Interviewer: What is the target, and where does the binder sit?

Designer: It is the DNA binding protein VP5, from Gokushovirinae environmental samples. A nanobody is modelled against a site spanning helices, strands and the C-terminal tail, where charged and hydrophobic side chains mix. All structures and binding changes here are computed, not measured.

Interviewer: The target sequence is: MARYLVCAVRDAAIKAFNTPMYFRTREEAIRSFGDAVRDSKNADFANHASDYSMWYLGDWDDNGSLSPLSSPDCLIQAVDCLERISS

The starting nanobody is: EVQLVESGGGLVQPGGSLRLSCAASGRTSGVVALGWFRQAPGKGRELVASIYPGVDNTYYPDSVEGRFTISRDNAKRMVYLQMNSLRAEDTAVYYCAAFDLREPGPDYNYWGQGTQVTVSS

Folding the sequences together gives this model.
């Protein structure tokens, strides 16, 4: 049985989630979001990084079952995808 | 580059407990996840715990949920794996790994040398 994490980017400025995406692992979602934030073609993303975060919303499997989490689970903030001060 | 060194492995009886340690050094500013993996003979590496420092969150697969706990001491740059209620199936080499977003390729891109855990009577 194939199982996917249903994830979406949240924009805090408008208090809404973007169109959901599907990933096999939390790390895959983090990598995808981090690459998007760090891409120079998405400068608005980096310029407003405090507004954006990636969230895990629920599970989907290949039986067609969609199971939302009782509350969304934040995987990473966009600010943390940019190089932070060395620590 | 990130360097990781595991310690604390050993021989333990079924039902016993063991605490693994991982010392992290080097440039850690891009690390967004830290994890423990294990590899039994003839099998691939499997994730058994992960921690995501920026969001204060952890993950465990079903096989170890409720028995294993990952934690950090940020001041000491240490990552720990507390393993309780150990079973023969937990016998493996355990690796500490770091996911640094600045590096291309696989998600976890820095690895320790591993520490052996053997669960037998």
């Amino acid at each position: 049985m194939a199982r996917y994490l249903v994830c979406a980017v949240r924009d805090a400025a408008i208090k809404a989630f973007n169109t959901p995406m599907y990933f096999r692992t939390r790390e895959e979602a983090i990598r995808s979001f981090g690459d998007a934030v760090r891409d120079s073609k998405n400068a608005d993303f980096a310029n407003h990084a405090s507004d954006y975060s990636m969230w895990y919303l629920g599970d989907w499997d290949d039986n067609g079952s969609l199971s939302p989490l009782s509350s969304p689970d934040c995987l990473i903030q966009a600010v943390d995808c940019l190089e932070r001060i060395s620590s | 580059e990130v360097q990781l060194v595991e310690s604390g492995g050993g021989l333990v009886q079924p039902g016993g407990s063991l605490r693994l340690s991982c010392a992290a050094s080097g440039r850690t500013s891009g690390v967004v996840a830290l994890g423990w993996f294990r590899q039994a003979p003839g099998k691939g590496r499997e994730l058994v715990a992960s921690i995501y420092p920026g969001v204060d969150n952890t993950y465990y697969p079903d096989s170890v949920e409720g028995r294993f706990t990952i934690s950090r001491d940020n001041a000491k740059r240490m990552v720990y794996l507390q393993m309780n209620s150990l079973r023969a199936e937990d016998t493996a080499v355990y690796y500490c790994a770091a996911f640094d977003l600045r590096e291309p390729g696989p998600d976890y891109n820095y690895w320790g040398q591993g520490t052996q855990v053997t669960v037998s009577s």

Numbering is sequential along each chain, not an antibody scheme. Is binding tighter or looser after the binder mutation Asp107Gly?

Designer: Far looser, by prediction. In CDR3, Asp107 lies against target Glu27 and forms a salt bridge with Arg31. The mutant has no reliable pose; glycine may cost that packing or make the loop too flexible.

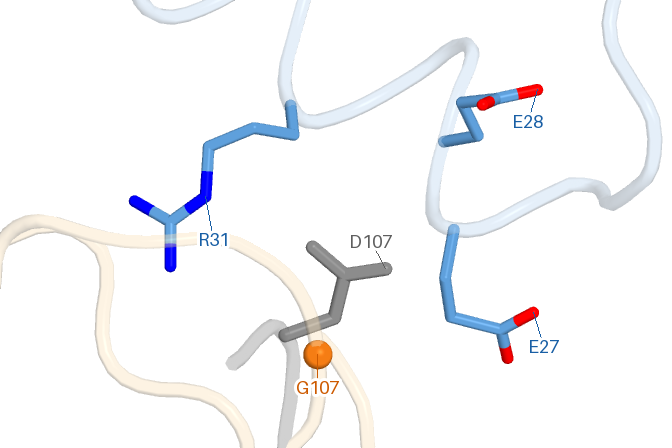
Asp107Gly is overlaid on the earlier pose near target Glu27, Glu28 and Arg31, with the old residue gray, the new orange and the target blue. Dashes in these pictures mark polar contacts in a single prediction; the discussion ignores those that don't recur across predictions.

Interviewer: Do Val32Ile, Tyr59Leu and Asp107Glu together help or hurt?

Designer: They hurt predicted binding badly. Originally, Val32 in CDR1 touches target Ile76, Tyr59 in CDR2 meets target Arg26, and Asp107 pairs with target Arg31. The mutant cannot be placed confidently, and no single mutation can be blamed.

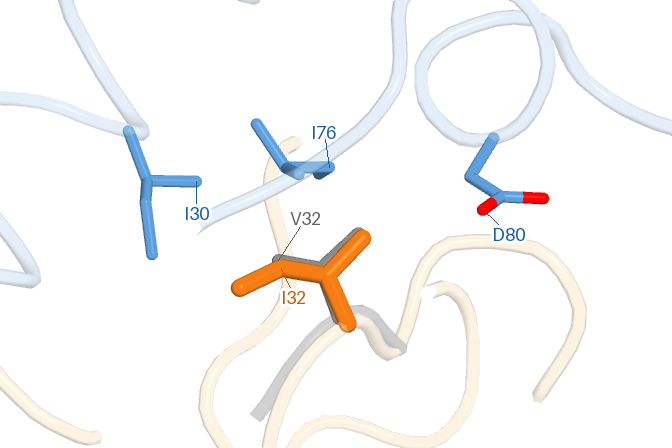
Val32Ile is shown with target Ile30, Ile76 and Asp80.

Interviewer: Where does the mutant with Glu103Tyr, Pro106Trp and Asp107Glu stand against the working design?

Designer: Behind it in predicted binding. Within CDR3, Tyr103 keeps the backbone hydrogen bond to target Arg31, and Trp106 adds packing against target Glu28 and Arg31. But Glu107 holds no steady contact, and binder Phe99 and Leu101 lose some packing, so the added bulk may unseat the loop.

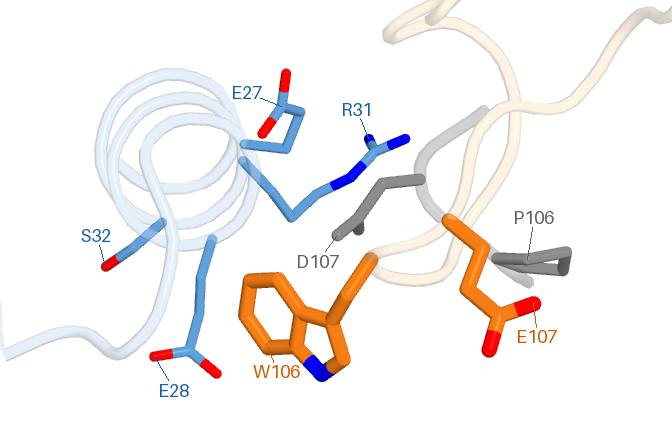
Pro106Trp and Asp107Glu appear near target Glu27, Glu28 and Arg31, with the old binder overlaid on the new pose.

Interviewer: Is Tyr59Gln good or bad news for binding?

Designer: Neutral news, in the model. Glutamine still rests against target Arg26 and adds a hydrogen bond to it. Target Arg31 gains a bond to the backbone of binder Gly105 but loses its salt bridge with Asp107, which suggests that bridge is dispensable.

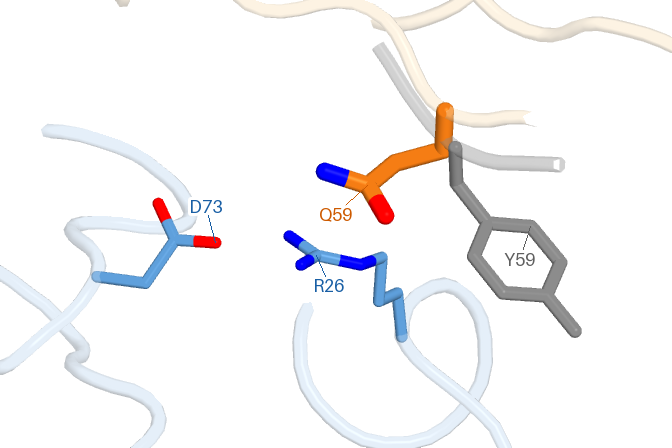
Tyr59Gln is shown with target Arg26 and Asp73.

Interviewer: Is Tyr59Phe worth pursuing?

Designer: Not for binding, which is predicted to stay about the same. The ring still meets target Arg26, and binder Gly105 again gains its backbone bond. The tyrosine hydroxyl seems to add little.

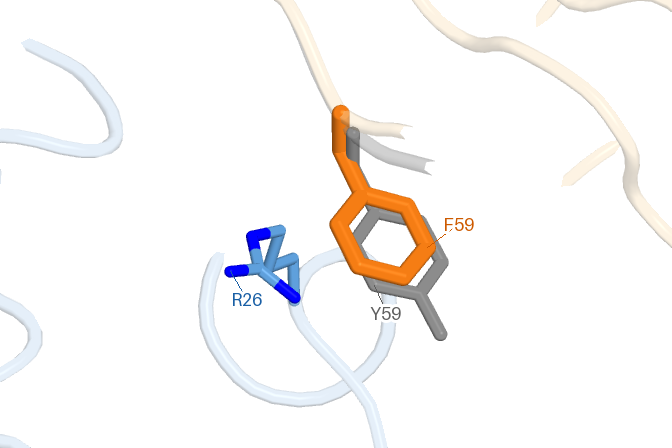
Tyr59Phe is shown beside target Arg26.

Interviewer: What do Ser29Gly, Phe99Tyr and Pro106His do to affinity?

Designer: They reduce predicted affinity. Gly29 gives up serine's hydrogen bond to target Glu83. Tyr99 bonds to the backbone of target Glu27 but loses phenylalanine's contact with Arg31, while His106 settles against target Glu28 and Arg31. Despite gains elsewhere, binder Asp107 loses both its contacts. The three effects cannot be separated.

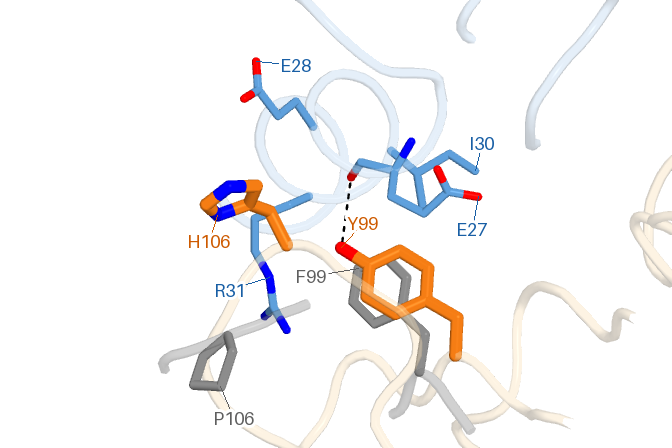
Phe99Tyr and Pro106His appear with target Glu27, Glu28, Ile30 and Arg31.

Interviewer: Tighter or looser with Thr28Phe, Ser29Glu and Tyr52Arg?

Designer: Much looser, as modelled, with no trustworthy pose. The original residues hydrogen-bond to the target's Ser87 backbone, Glu83 and Glu27, respectively. Like charges may be a problem, with binder Glu29 near target Glu83 and binder Arg52 near target Arg26.

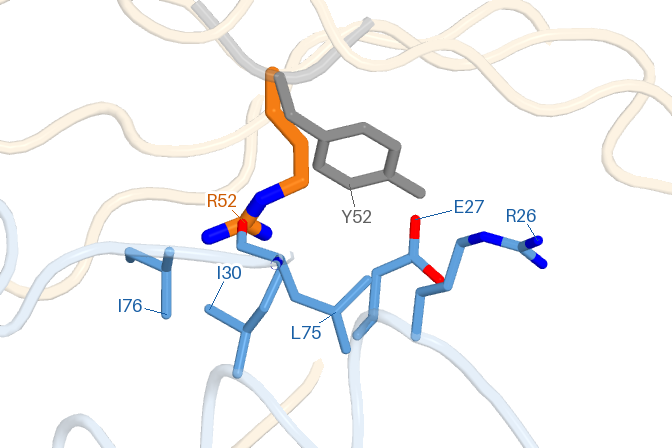
Tyr52Arg is overlaid on the earlier pose among target Arg26, Glu27, Ile30 and Leu75.

Interviewer: Does Phe99Leu help or hurt?

Designer: Neither, by prediction. Phe99 touches target Glu27, Ile30 and Arg31, whereas leucine reaches only Glu27, and binder Asp107 loses its salt bridge. A smaller hydrophobic residue apparently suffices. The working design remains the starting nanobody.

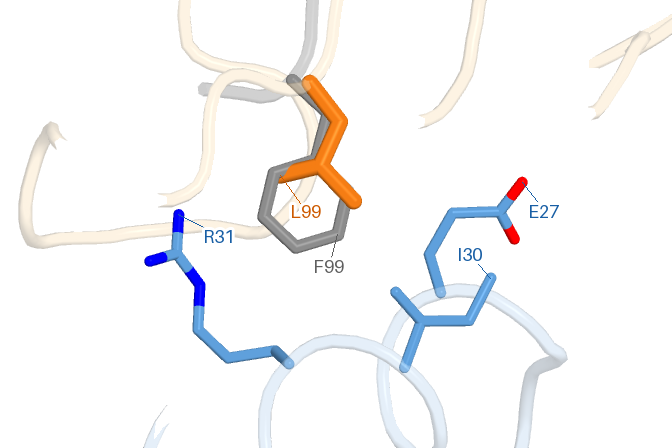
Phe99Leu is shown with target Glu27, Ile30 and Arg31.

Interviewer: Where does Gly54Lys stand against the working design?

Designer: Ahead in predicted binding, so it becomes the working design. This CDR2 glycine only grazes target Asp80, while lysine packs against it. A positive charge plausibly suits that acidic neighbour, though no salt bridge appears. The gain comes even though binder Val55 loses contact with target Ile76 and Asp107 loses its bridge.

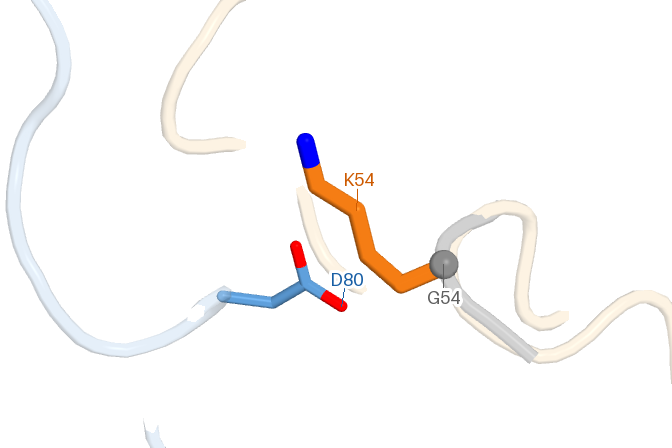
Gly54Lys is shown beside target Asp80.

Interviewer: On that background, are Val55Thr, Phe99Arg and Tyr108Asn good or bad news?

Designer: Bad news: predicted binding suffers greatly, and no dependable pose emerges. Val55 had covered target Cys74 and Leu75, Phe99 had touched target Ile30 and its neighbours, and Tyr108 had hydrogen-bonded to target Glu27. All three replacements are more polar, which may spoil the packing.

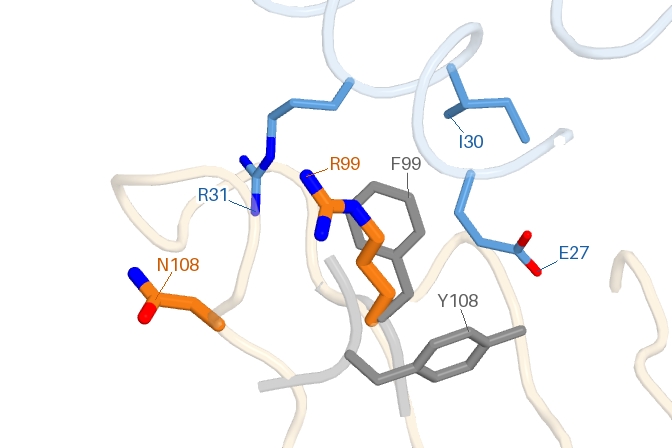
Phe99Arg and Tyr108Asn are overlaid on the earlier pose near target Glu27, Ile30 and Arg31.

Interviewer: Is Tyr52Ser worth pursuing?

Designer: No, it is predicted to bind far worse. In CDR2, Tyr52 lies across target Arg26, Glu27 and Ile30 and hydrogen-bonds to Glu27. Serine is probably too short for either job, and this mutation alone leaves the pose uncertain.

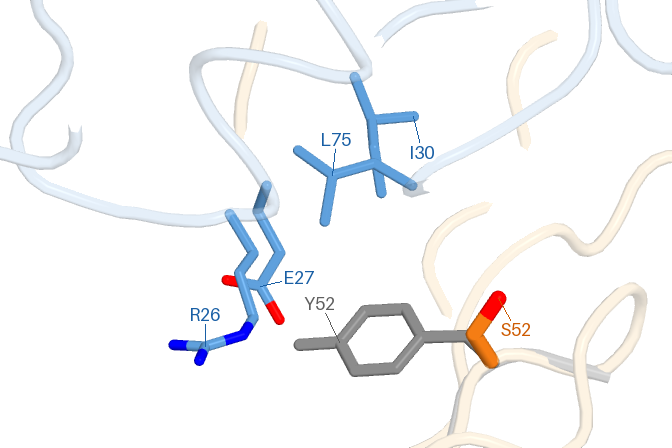
Tyr52Ser is overlaid on the earlier pose with target Arg26, Glu27, Ile30 and Leu75.

Interviewer: What does Val55Tyr do to affinity?

Designer: It sharply reduces computed affinity. Yet tyrosine keeps valine's contacts with target Cys74 and Leu75, reaches Ile76 and Gln77, and hydrogen-bonds to the target's Asp80 and Gln77 backbone. The contacts do not explain the loss; more of them need not mean a better design.

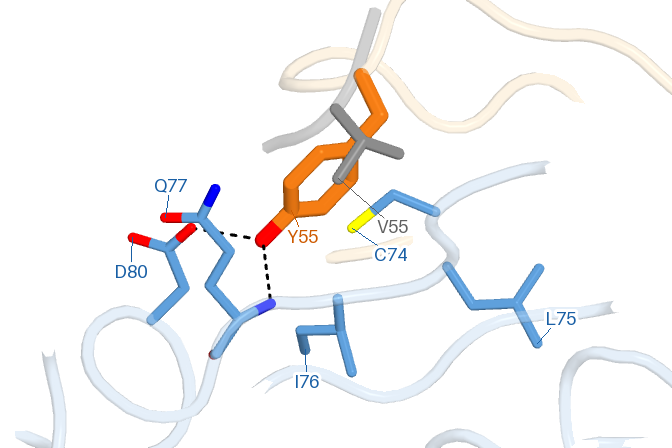
Val55Tyr appears with target Cys74, Leu75, Ile76, Gln77 and Asp80.

Interviewer: Tighter or looser after Val32Tyr, Lys54Arg and Val55Phe?

Designer: Far looser, the model predicts, with no convincing pose. The valines had rested on the target strand from Cys74 to Ile76, and Lys54 on target Asp80. Two aromatic rings may crowd that strand, though arginine could also contribute.

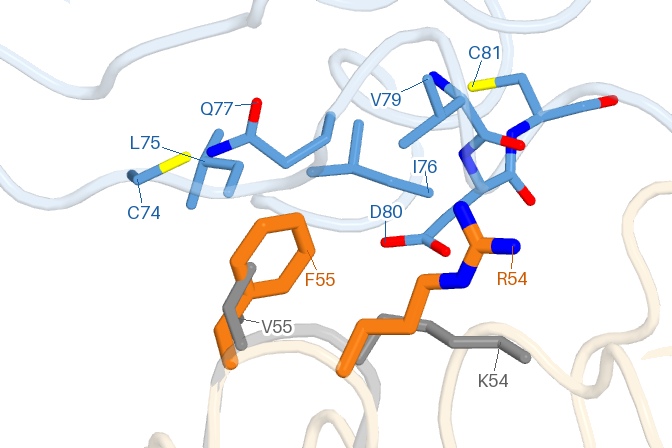
Val55Phe and Lys54Arg are overlaid on the earlier pose near target Cys74, Leu75, Ile76 and Asp80.

Interviewer: Do Tyr52Phe, Tyr59Ile and Arg102Asn help or hurt?

Designer: They hurt predicted binding severely and leave the pose unresolved. Phe52 lacks the hydroxyl for bonding to target Glu27. That may matter, but so may disturbing Tyr59's contact with target Arg26 or Arg102's with target Glu83.

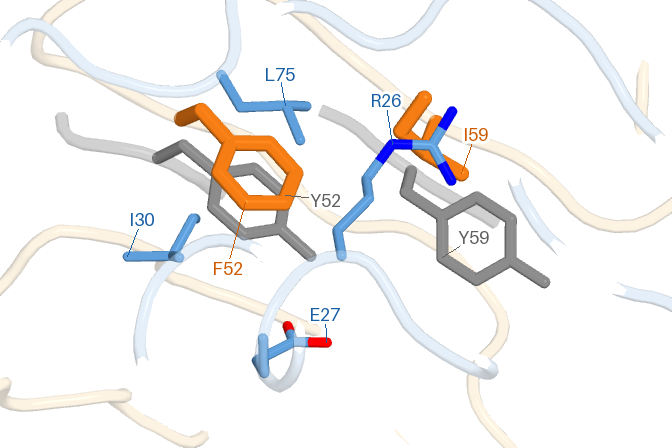
Tyr52Phe and Tyr59Ile appear with target Arg26, Glu27, Ile30 and Leu75.

Interviewer: Where does Glu103Arg stand against the working design?

Designer: Level in predicted binding, so it is not kept. Both residues bond to target Arg31 through their backbone, which may be why reversing the charge matters little. Binder Asp107 regains its salt bridge without evident benefit.

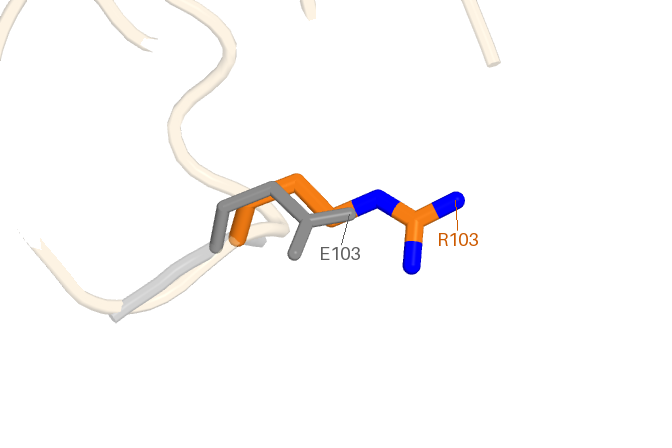
Glu103Arg is shown with no target residue close enough to draw.

Interviewer: Are Asn57His, Gly105Glu and Pro106Asp good or bad news?

Designer: Good news: predicted binding rises, and all three join the working design. In CDR2, Asn57 only brushes target Asp73. His57 hydrogen-bonds to target Arg26 and Asp73 and lies against the target's Tyr56, Asp73 and Leu75. As before, position 105 hardly meets target Arg31 and position 106 bonds to it through the backbone, while binder Tyr52 loses its packing against target Glu27. Histidine's polar ring looks a plausible cause, but the new acids near Arg31 could help too.

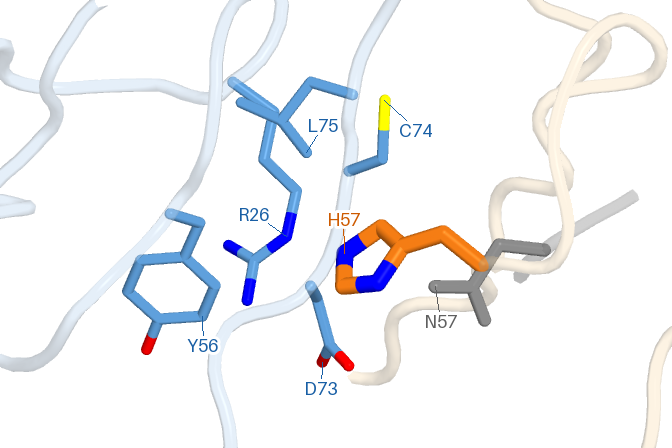
Asn57His is shown with target Arg26, Tyr56, Asp73, Cys74 and Leu75.

Interviewer: Which design is best overall?

Designer: The one carrying Gly54Lys, Asn57His, Gly105Glu and Pro106Asp, predicted to bind far better than the start, with a confidently modelled interface. Its sequence is: EVQLVESGGGLVQPGGSLRLSCAASGRTSGVVALGWFRQAPGKGRELVASIYPKVDHTYYPDSVEGRFTISRDNAKRMVYLQMNSLRAEDTAVYYCAAFDLREPEDDYNYWGQGTQVTVSS

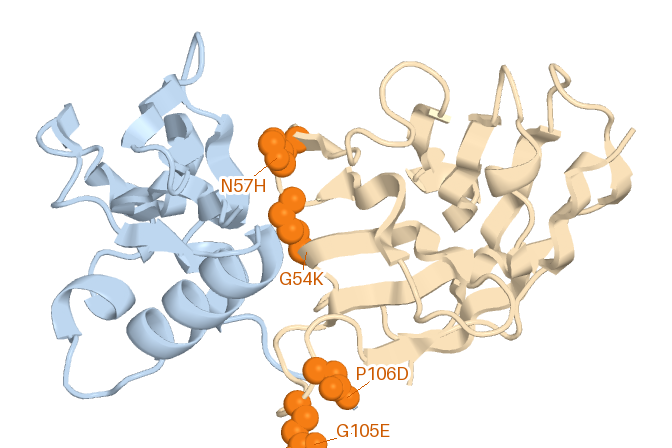
The final complex shows the target in pale blue and the binder in pale orange, with the mutated side chains as orange spheres.

Interviewer: What does this target want from a binder?

Designer: The predictions favor CDR2 spanning helix and strand: tyrosine at 52 for target Arg26, Glu27 and Ile30, lysine at 54 beside target Asp80, and compact valine at 55 on target Cys74 and Leu75. They also favor histidine at 57 together with acids at 105 and 106. In CDR3, Asp107 and Tyr108 meet target Glu27, while backbone bonds hold target Arg31. Binder position 59 tolerates phenylalanine or glutamine, 99 leucine, and 103 arginine. The predictions argue against serine at 52, tyrosine at 55 and glycine at 107. Less certainly, since these came in combinations, they disfavor rings larger than proline at 106 and polar replacements at 55 and 99.